Target, an ATP-dependent DNA ligase from Kribbella (possibly a single domain): MKHRATREFVIGGVLGPITRPEVVIAGLYRGDDLVIVGRTVPLSPAQSAELGAVLTPAKPGHPWPDEITSKRWGGKDSKKPLTKVEPLVVAEVAADPATQGGQVRHSMRFIRLRPDLTPDDLDQLDS

Starting nanobody: QLQLQESGPGLVKPSETLSLTCTVSGGSISDGGYYWGWIRQPPGKGLEWIGHILAEKFTKYNPSLENRVTISVDTSKNQFSLKLSSVTAADTAVYYCARSEGGRRGSRFSGYRGQGTLVTVSS

Predicted complex (target, then binder):
Amino acid sequence: MKHRATREFVIGGVLGPITRPEVVIAGLYRGDDLVIVGRTVPLSPAQSAELGAVLTPAKPGHPWPDEITSKRWGGKDSKKPLTKVEPLVVAEVAADPATQGGQVRHSMRFIRLRPDLTPDDLDQLDS
Amino acid sequence: QLQLQESGPGLVKPSETLSLTCTVSGGSISDGGYYWGWIRQPPGKGLEWIGHILAEKFTKYNPSLENRVTISVDTSKNQFSLKLSSVTAADTAVYYCARSEGGRRGSRFSGYRGQGTLVTVSS
């Protein structure tokens, strides 16, 4: 049985400044709803610069919250500001997503931008 | 208020290059967050997406046309353009430039469009 080594997601937000993002928050559509599906480990400086050159702040109406929770074993919940990004750019990530524990628990690695794809090209989540 | 206006020759000979320009007013193509693109409607047919450019840099083209299509921007004139080479009568259509706000299914045909310009390919 074959499994994909990488997957494609919409970049819906970042942690840190949009011009030098630190973490990508990945999304997929379920119907008309953009749903958070995971986040990357910290970006390299080169990856951060590449993303900062192409990401644009979200327009009004972006559905994601203004903060997201980061929780680890035995630690305090921390809330970090979510910089919402206009959901136009597709990224390829190396994912081993656990389906348990919810969207923000998925860790992934940013591989590259996918300028050959748009959000319309991606599989939707089941409704 | 955003306006898009197509300009270019309405008649192109077979085998030549169709060349159109979209002039944007009431907004800037340098402001990110939009796809800037071209669509066309051949007589009696539905809309066909030709391609777009994102962030002045990332082009994507309809696979059926990609070997003949170039989309480019001139930010100093607030314009973007279409070149379609080696045209035939099948390329006769109303051509529209467009700004798409992106997102999901159907985004290529949604958003702001110009009035459209008829381009006829004929001897």
């Amino acid at each position: 049985m074959k499994h994909r080594a990488t997957r494609e997601f919409v970049i819906g937000g970042v942690l840190g400044p949009i011009t030098r993002p630190e973490v990508v928050i990945a999304g997929l559509y379920r119907g008309d709803d953009l749903v958070i599906v995971g986040r990357t480990v910290p970006l390299s400086p080169a990856q951060s610069a590449e993303l900062g050159a192409v990401l644009t702040p979200a327009k009004p109406g972006h559905p994601w919250p203004d903060e997201i929770t980061s929780k680890r074993w035995g630690g305090k919940d921390s809330k970090k500001p979510l910089t919402k990004v206009e959901p136009l750019v597709v990224a390829e990530v190396a994912a081993d997503p656990a389906t348990q524990g919810g969207q923000v628990r998925h860790s992934m690695r940013f591989i590259r931008l996918r300028p050959d794809l748009t959000p319309d090209d991606l599989d939707q989540l089941d409704s | 208020q955003l306006q898009l206006q197509e300009s270019g020759p309405g008649l192109v000979k077979p085998s030549e290059t169709l060349s159109l320009t979209c002039t944007v007013s009431g907004g800037s193509i340098s402001d990110g967050g939009y796809y800037w693109g071209w669509i066309r409607q051949p007589p009696g047919k539905g809309l066909e997406w030709i391609g777009h450019i994102l962030a002045e840099k990332f082009t994507k083209y309809n696979p059926s046309l990609e070997n003949r299509v170039t989309i480019s921007v001139d930010t100093s004139k607030n314009q973007f353009s279409l070149k379609l080479s080696s045209v035939t009568a099948a390329d006769t259509a109303v051509y529209y430039c467009a700004r798409s706000e992106g997102g999901r299914r159907g985004s290529r045909f949604s958003g702001y469009r110009g009035q459209g310009t008829l381009v006829t390919v004929s001897s």

The site combined hydrophobic target residues (V54, L88, L113, P115) with an acidic stretch (D116, D120, D121). The binder's CDR1 lay against target T56, K59 and L88, CDR2 covered the hydrophobic patch and reached D121, and CDR3 met Y29, G31, D32 and D120. Numbering is sequential along each chain, not by an antibody scheme, and all mutations were in the binder. All structures and binding effects here were computed rather than measured.

## Variant 1

For Y35→N in CDR1, the predicted outcome was a large loss of affinity. The tyrosine had hydrogen-bonded to the target's L88 backbone and rested against L88 and T118. Asparagine was probably too short to do both, though the variant could not be placed reliably.

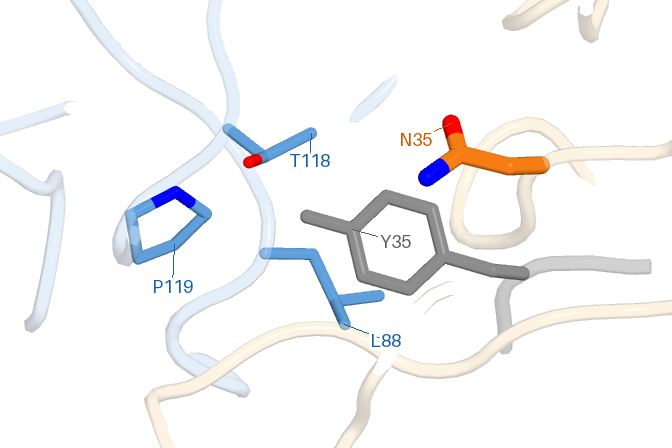
Y35→N, with the old side chain gray, the new one orange, and target L88, T118 and P119 blue. Here and below, any dashes link polar atoms that lie close in one sampled model; the description keeps to bonds found in a majority of the models.

## Variant 2

R105→I/R108→Y in CDR3 was likely a setback. The R105 backbone had bonded to target D120, while R108 grazed D121. Removing positive charge beside these acids may have hurt, but the new binding mode was uncertain.

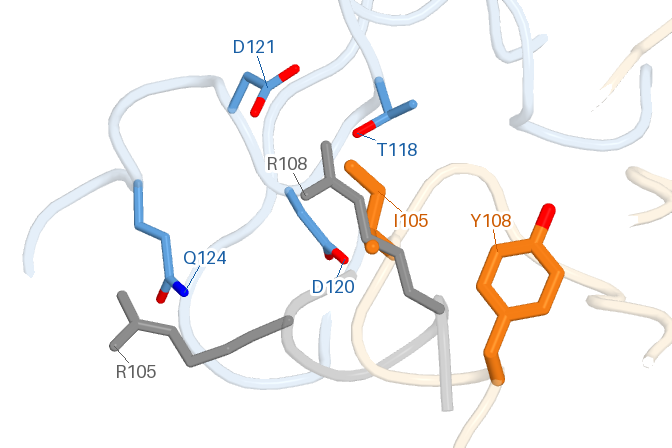
R105→I/R108→Y overlaid on the reference pose, with target T118, D120, D121 and Q124.

## Variant 3

With Y34→K/Y35→L, predicted affinity fell sharply. No dependable complex emerged. Y34 had leaned on target K59, where another lysine might be repelled, and leucine lacked the hydroxyl that Y35 could offer the target's L88 backbone.

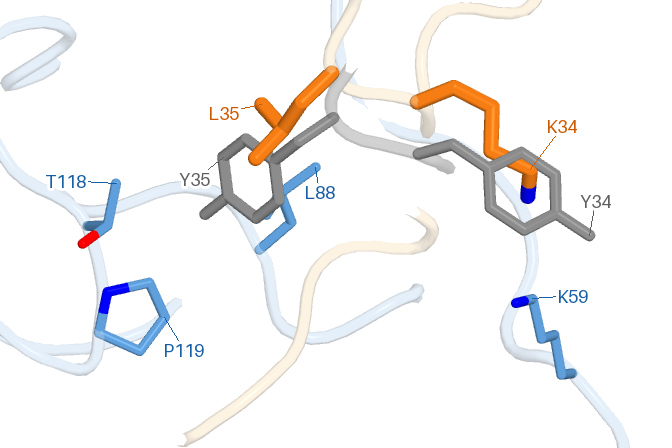
Y34→K/Y35→L near target K59, L88, T118 and P119.

## Variant 4

For E101→P in CDR3, the prediction was a gain of affinity, making this the reference. Both residues only brushed target L88. However, binder G103 gained a backbone-to-backbone hydrogen bond with target P87, while binder R104 lost its packing against D32. Proline may have helped indirectly by shaping the loop.

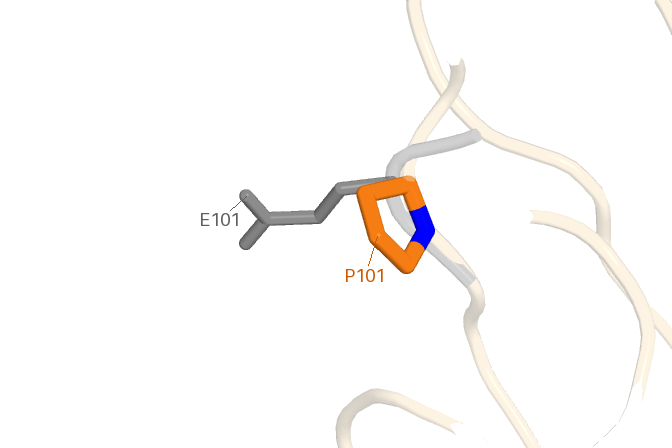
E101→P, with no target residue close enough to draw.

## Variant 5

F58→Y/R105→H was likely an improvement and became the reference. In CDR2, tyrosine kept phenylalanine's contacts with target V54, L113 and P115. In CDR3, histidine hydrogen-bonded to target D32, which R105 had only skimmed in the previous reference. This variant alone could not apportion the credit.

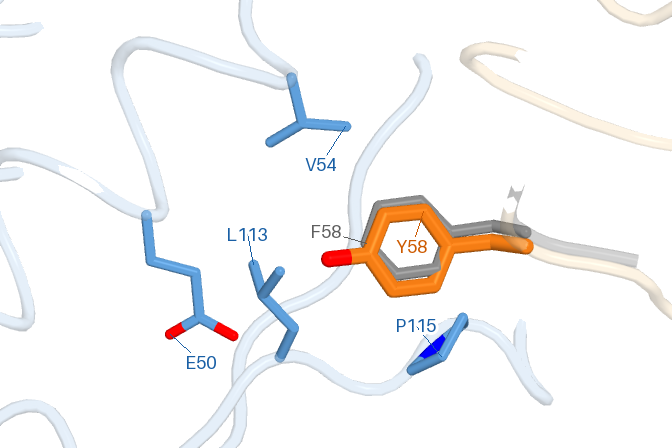
F58→Y among target E50, V54, L113 and P115.

## Variant 6

With L54→M/G103→R, modelled affinity dropped steeply. Methionine in CDR2 kept target L88 and added V89, but R103 gave up the backbone bond to target P87 for a marginal contact with D120. Binder G33 and Y58 also lost contacts, suggesting a shifted fit.

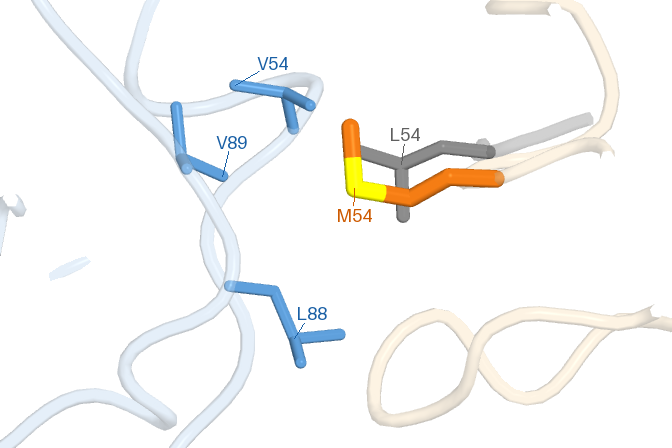
L54→M beside target V54, L88 and V89.

## Variant 7

For G33→Y/Y35→L, the computed result was a large affinity loss. The G33 backbone had bonded to target T56 and K59. A ring might obstruct that close approach, and leucine again removed the Y35 hydroxyl, but there was no trustworthy pose to check.

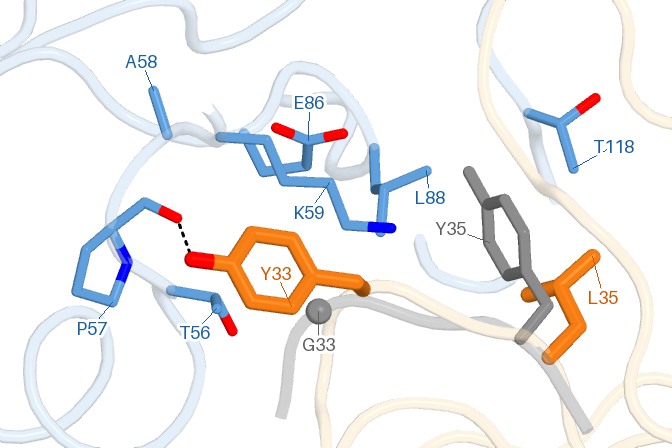
G33→Y/Y35→L near target T56, K59, L88 and T118.

## Variant 8

Y34→S/R104→L was likely a major setback. Y34 had lain against target K59, and R104 against target Y29 and Q124. The shorter replacements may have left those surfaces uncovered, although their placement was unresolved.

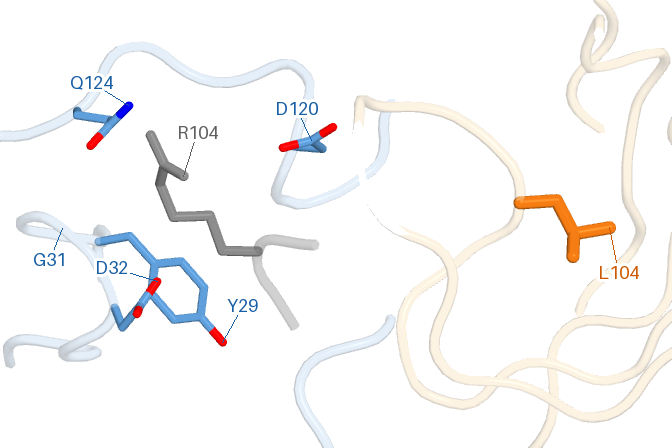
R104→L superimposed on the reference pose, with target Y29, G31, D32 and Q124.

## Variant 9

With G103→Y alone, predicted affinity fell heavily. Tyrosine packed against target Y29 and P87 and hydrogen-bonded to E86. Yet the backbone bond to P87 disappeared, as did binder G33's bonds to T56 and K59. The added side-chain contacts apparently could not repay the loss of a close backbone fit.

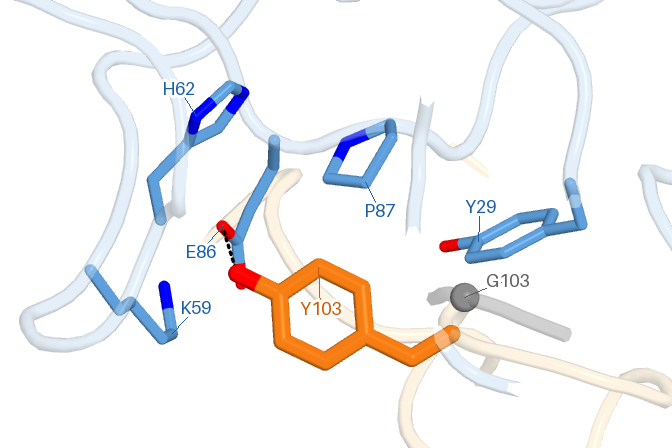
G103→Y among target Y29, K59, E86 and P87.

## Variant 10

For Y34→I, the prediction was much weaker binding, with no settled pose. Tyrosine's flat ring probably suited the long side chain of target K59 in a way that branched isoleucine could not, despite being hydrophobic.

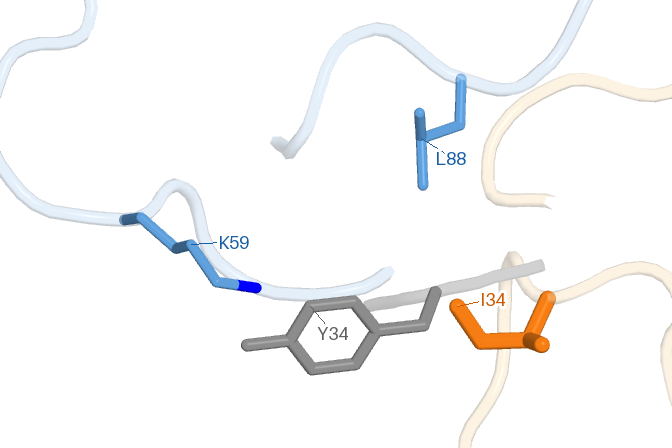
Y34→I beside target K59 and L88.

## Variant 11

Y58→F/K60→Y was likely a large step backward. K60 had contacted target D116 and T118 and formed a salt bridge with D121, whereas neutral Y60 only rested on P115. F58 kept target V54 but lost L113 and P115, so both polar and hydrophobic contacts in CDR2 suffered.

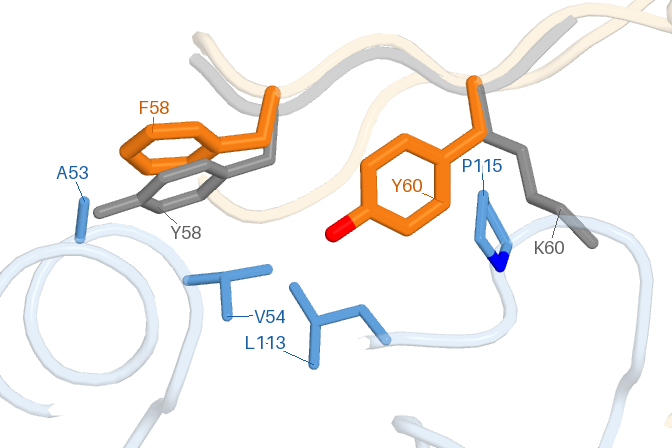
Y58→F/K60→Y, with the old binder laid onto the new pose, near target A53, V54, L113 and P115.

## Variant 12

With K60→M/R104→E, computed affinity plunged and the pose became uncertain. Methionine could not keep the salt bridge to target D121. Glutamate replaced the arginine lying on target Y29 and Q124, perhaps bringing repulsion from nearby D32 and D120.

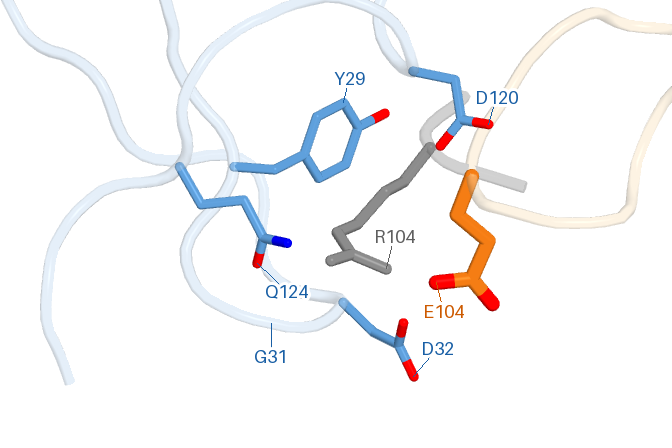
R104→E overlaid on the reference pose, with target Y29, D32, D120 and Q124.

## Variant 13

For G33→T/G103→Y, the expected outcome was a severe loss of affinity. Both glycines had bonded through their backbones, G33 to target T56 and K59, and G103 to target P87. Side chains plausibly crowded these spots, though the model gave no firm arrangement.

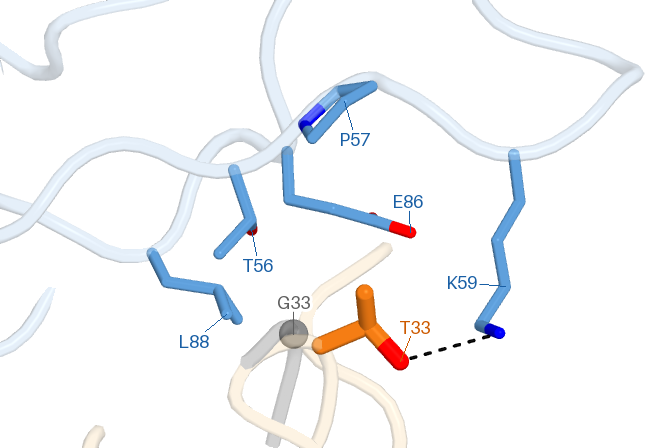
G33→T near target T56, K59, E86 and L88.

## Variant 14

T59→F/G102→Y was likely a serious setback. T59 had only grazed target P115, and G102 the target's E86 to L88 segment. Such light contacts did not explain the result, and the variant lacked a reliable pose. There may have been too little room for a ring.

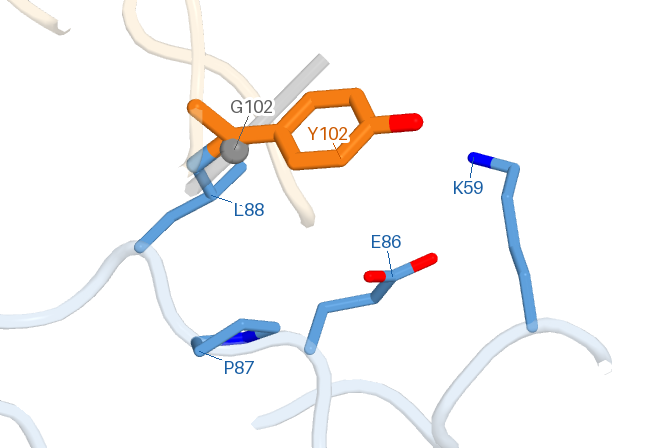
G102→Y near target K59, E86, P87 and L88.

## Variant 15

With T59→Y/K60→R, predicted affinity fell far below the reference. Y59 made no lasting target contact. R60 kept the salt bridge to target D121 and bonded to the D116 backbone, but no longer lay against T118. These modest changes left the size of the loss unexplained.

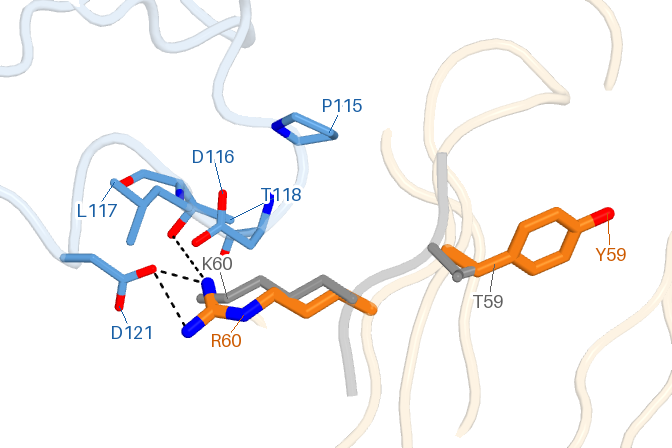
T59→Y/K60→R beside target P115, D116, T118 and D121.

## Variant 16

For E56→Q/S107→H, the predicted outcome was a gain of affinity, and both were carried forward. H107 kept serine's contact with target T118 and added packing and a hydrogen bond to D120. Binder K60 also gained a hydrogen bond to T118. Binder position 56 had no steady contact before or after, though removing its negative charge might have suited this acidic site.

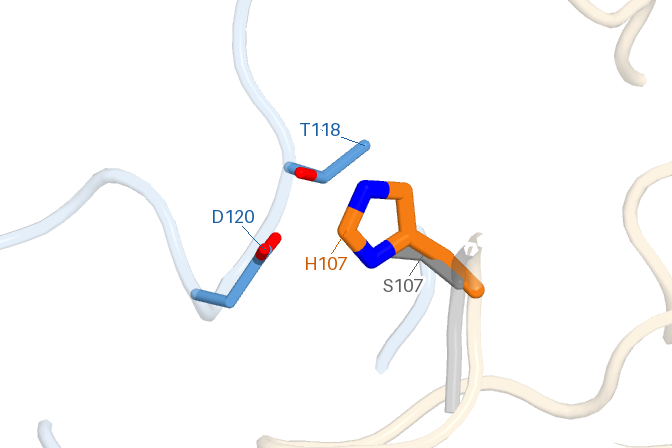
S107→H beside target T118 and D120.

## Variant 17

Y58→F, a lone reversion, was likely a major setback. The ring still met target V54, L113 and P115, but binder G33, L54 and K60 lost contacts with target K59, V54 and T118, respectively. The hydroxyl thus seemed to matter, perhaps by steadying the overall fit, although no hydrogen-bond partner for it was evident.

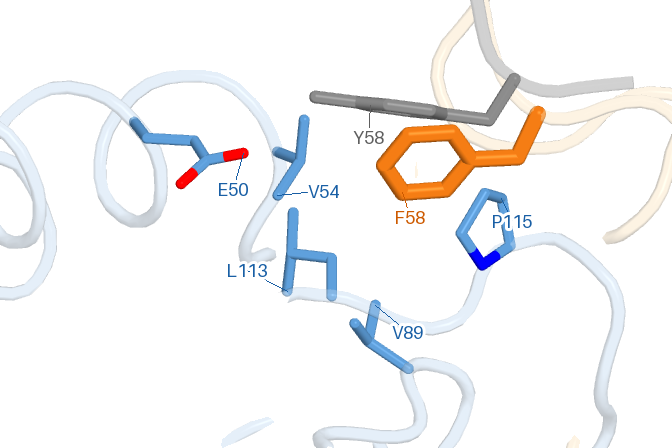
Y58→F among target E50, V54, L113 and P115.

## Variant 18

With Y58→R/G103→I, modelled affinity dropped sharply, leaving no credible pose. Arginine put a charge where the ring had covered target V54, L113 and P115, and isoleucine probably hindered the backbone approach to target P87.

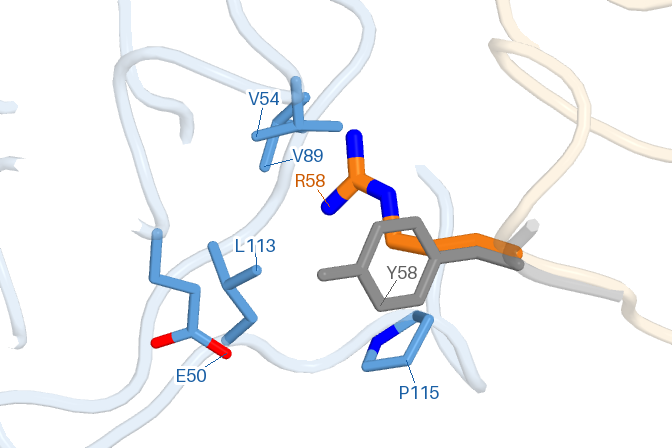
Y58→R laid onto the reference pose, with target E50, V54, L113 and P115.

## The best design and what the predictions favor

Variant 16, carrying E56→Q/F58→Y/E101→P/R105→H/S107→H, ranked best. It was predicted to bind far better than the start, with a confidently modelled interface.

Its sequence: QLQLQESGPGLVKPSETLSLTCTVSGGSISDGGYYWGWIRQPPGKGLEWIGHILAQKYTKYNPSLENRVTISVDTSKNQFSLKLSSVTAADTAVYYCARSPGGRHGHRFSGYRGQGTLVTVSS

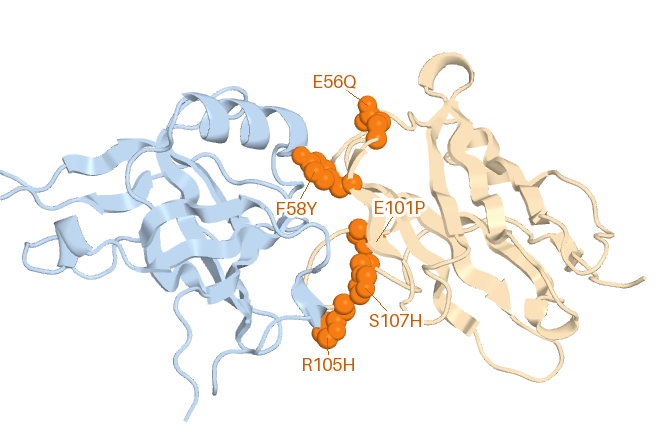
The final complex, with the target pale blue, the binder pale orange and side chains that differ from the start as orange spheres.

The predictions favor tyrosines at binder positions 34, 35 and 58, facing target K59, L88 and the V54/L113/P115 patch, respectively, with binder L54 and A55 adding hydrophobic cover. They favor glycine at 33 and 103, where the binder's backbone does the bonding, and proline at 101. Toward the target's acids they prefer basic or hydrogen-bonding side chains: K60 for D121, H105 for D32, H107 for D120, and R108 for D120 and D121. Binder R104 adds a long side chain across target Y29 and Q124.

They disfavor bulk at the interface glycines, replacing those tyrosines (even with phenylalanine at 58), and stripping positive charge near the acidic stretch, though that last lesson rests on paired mutations.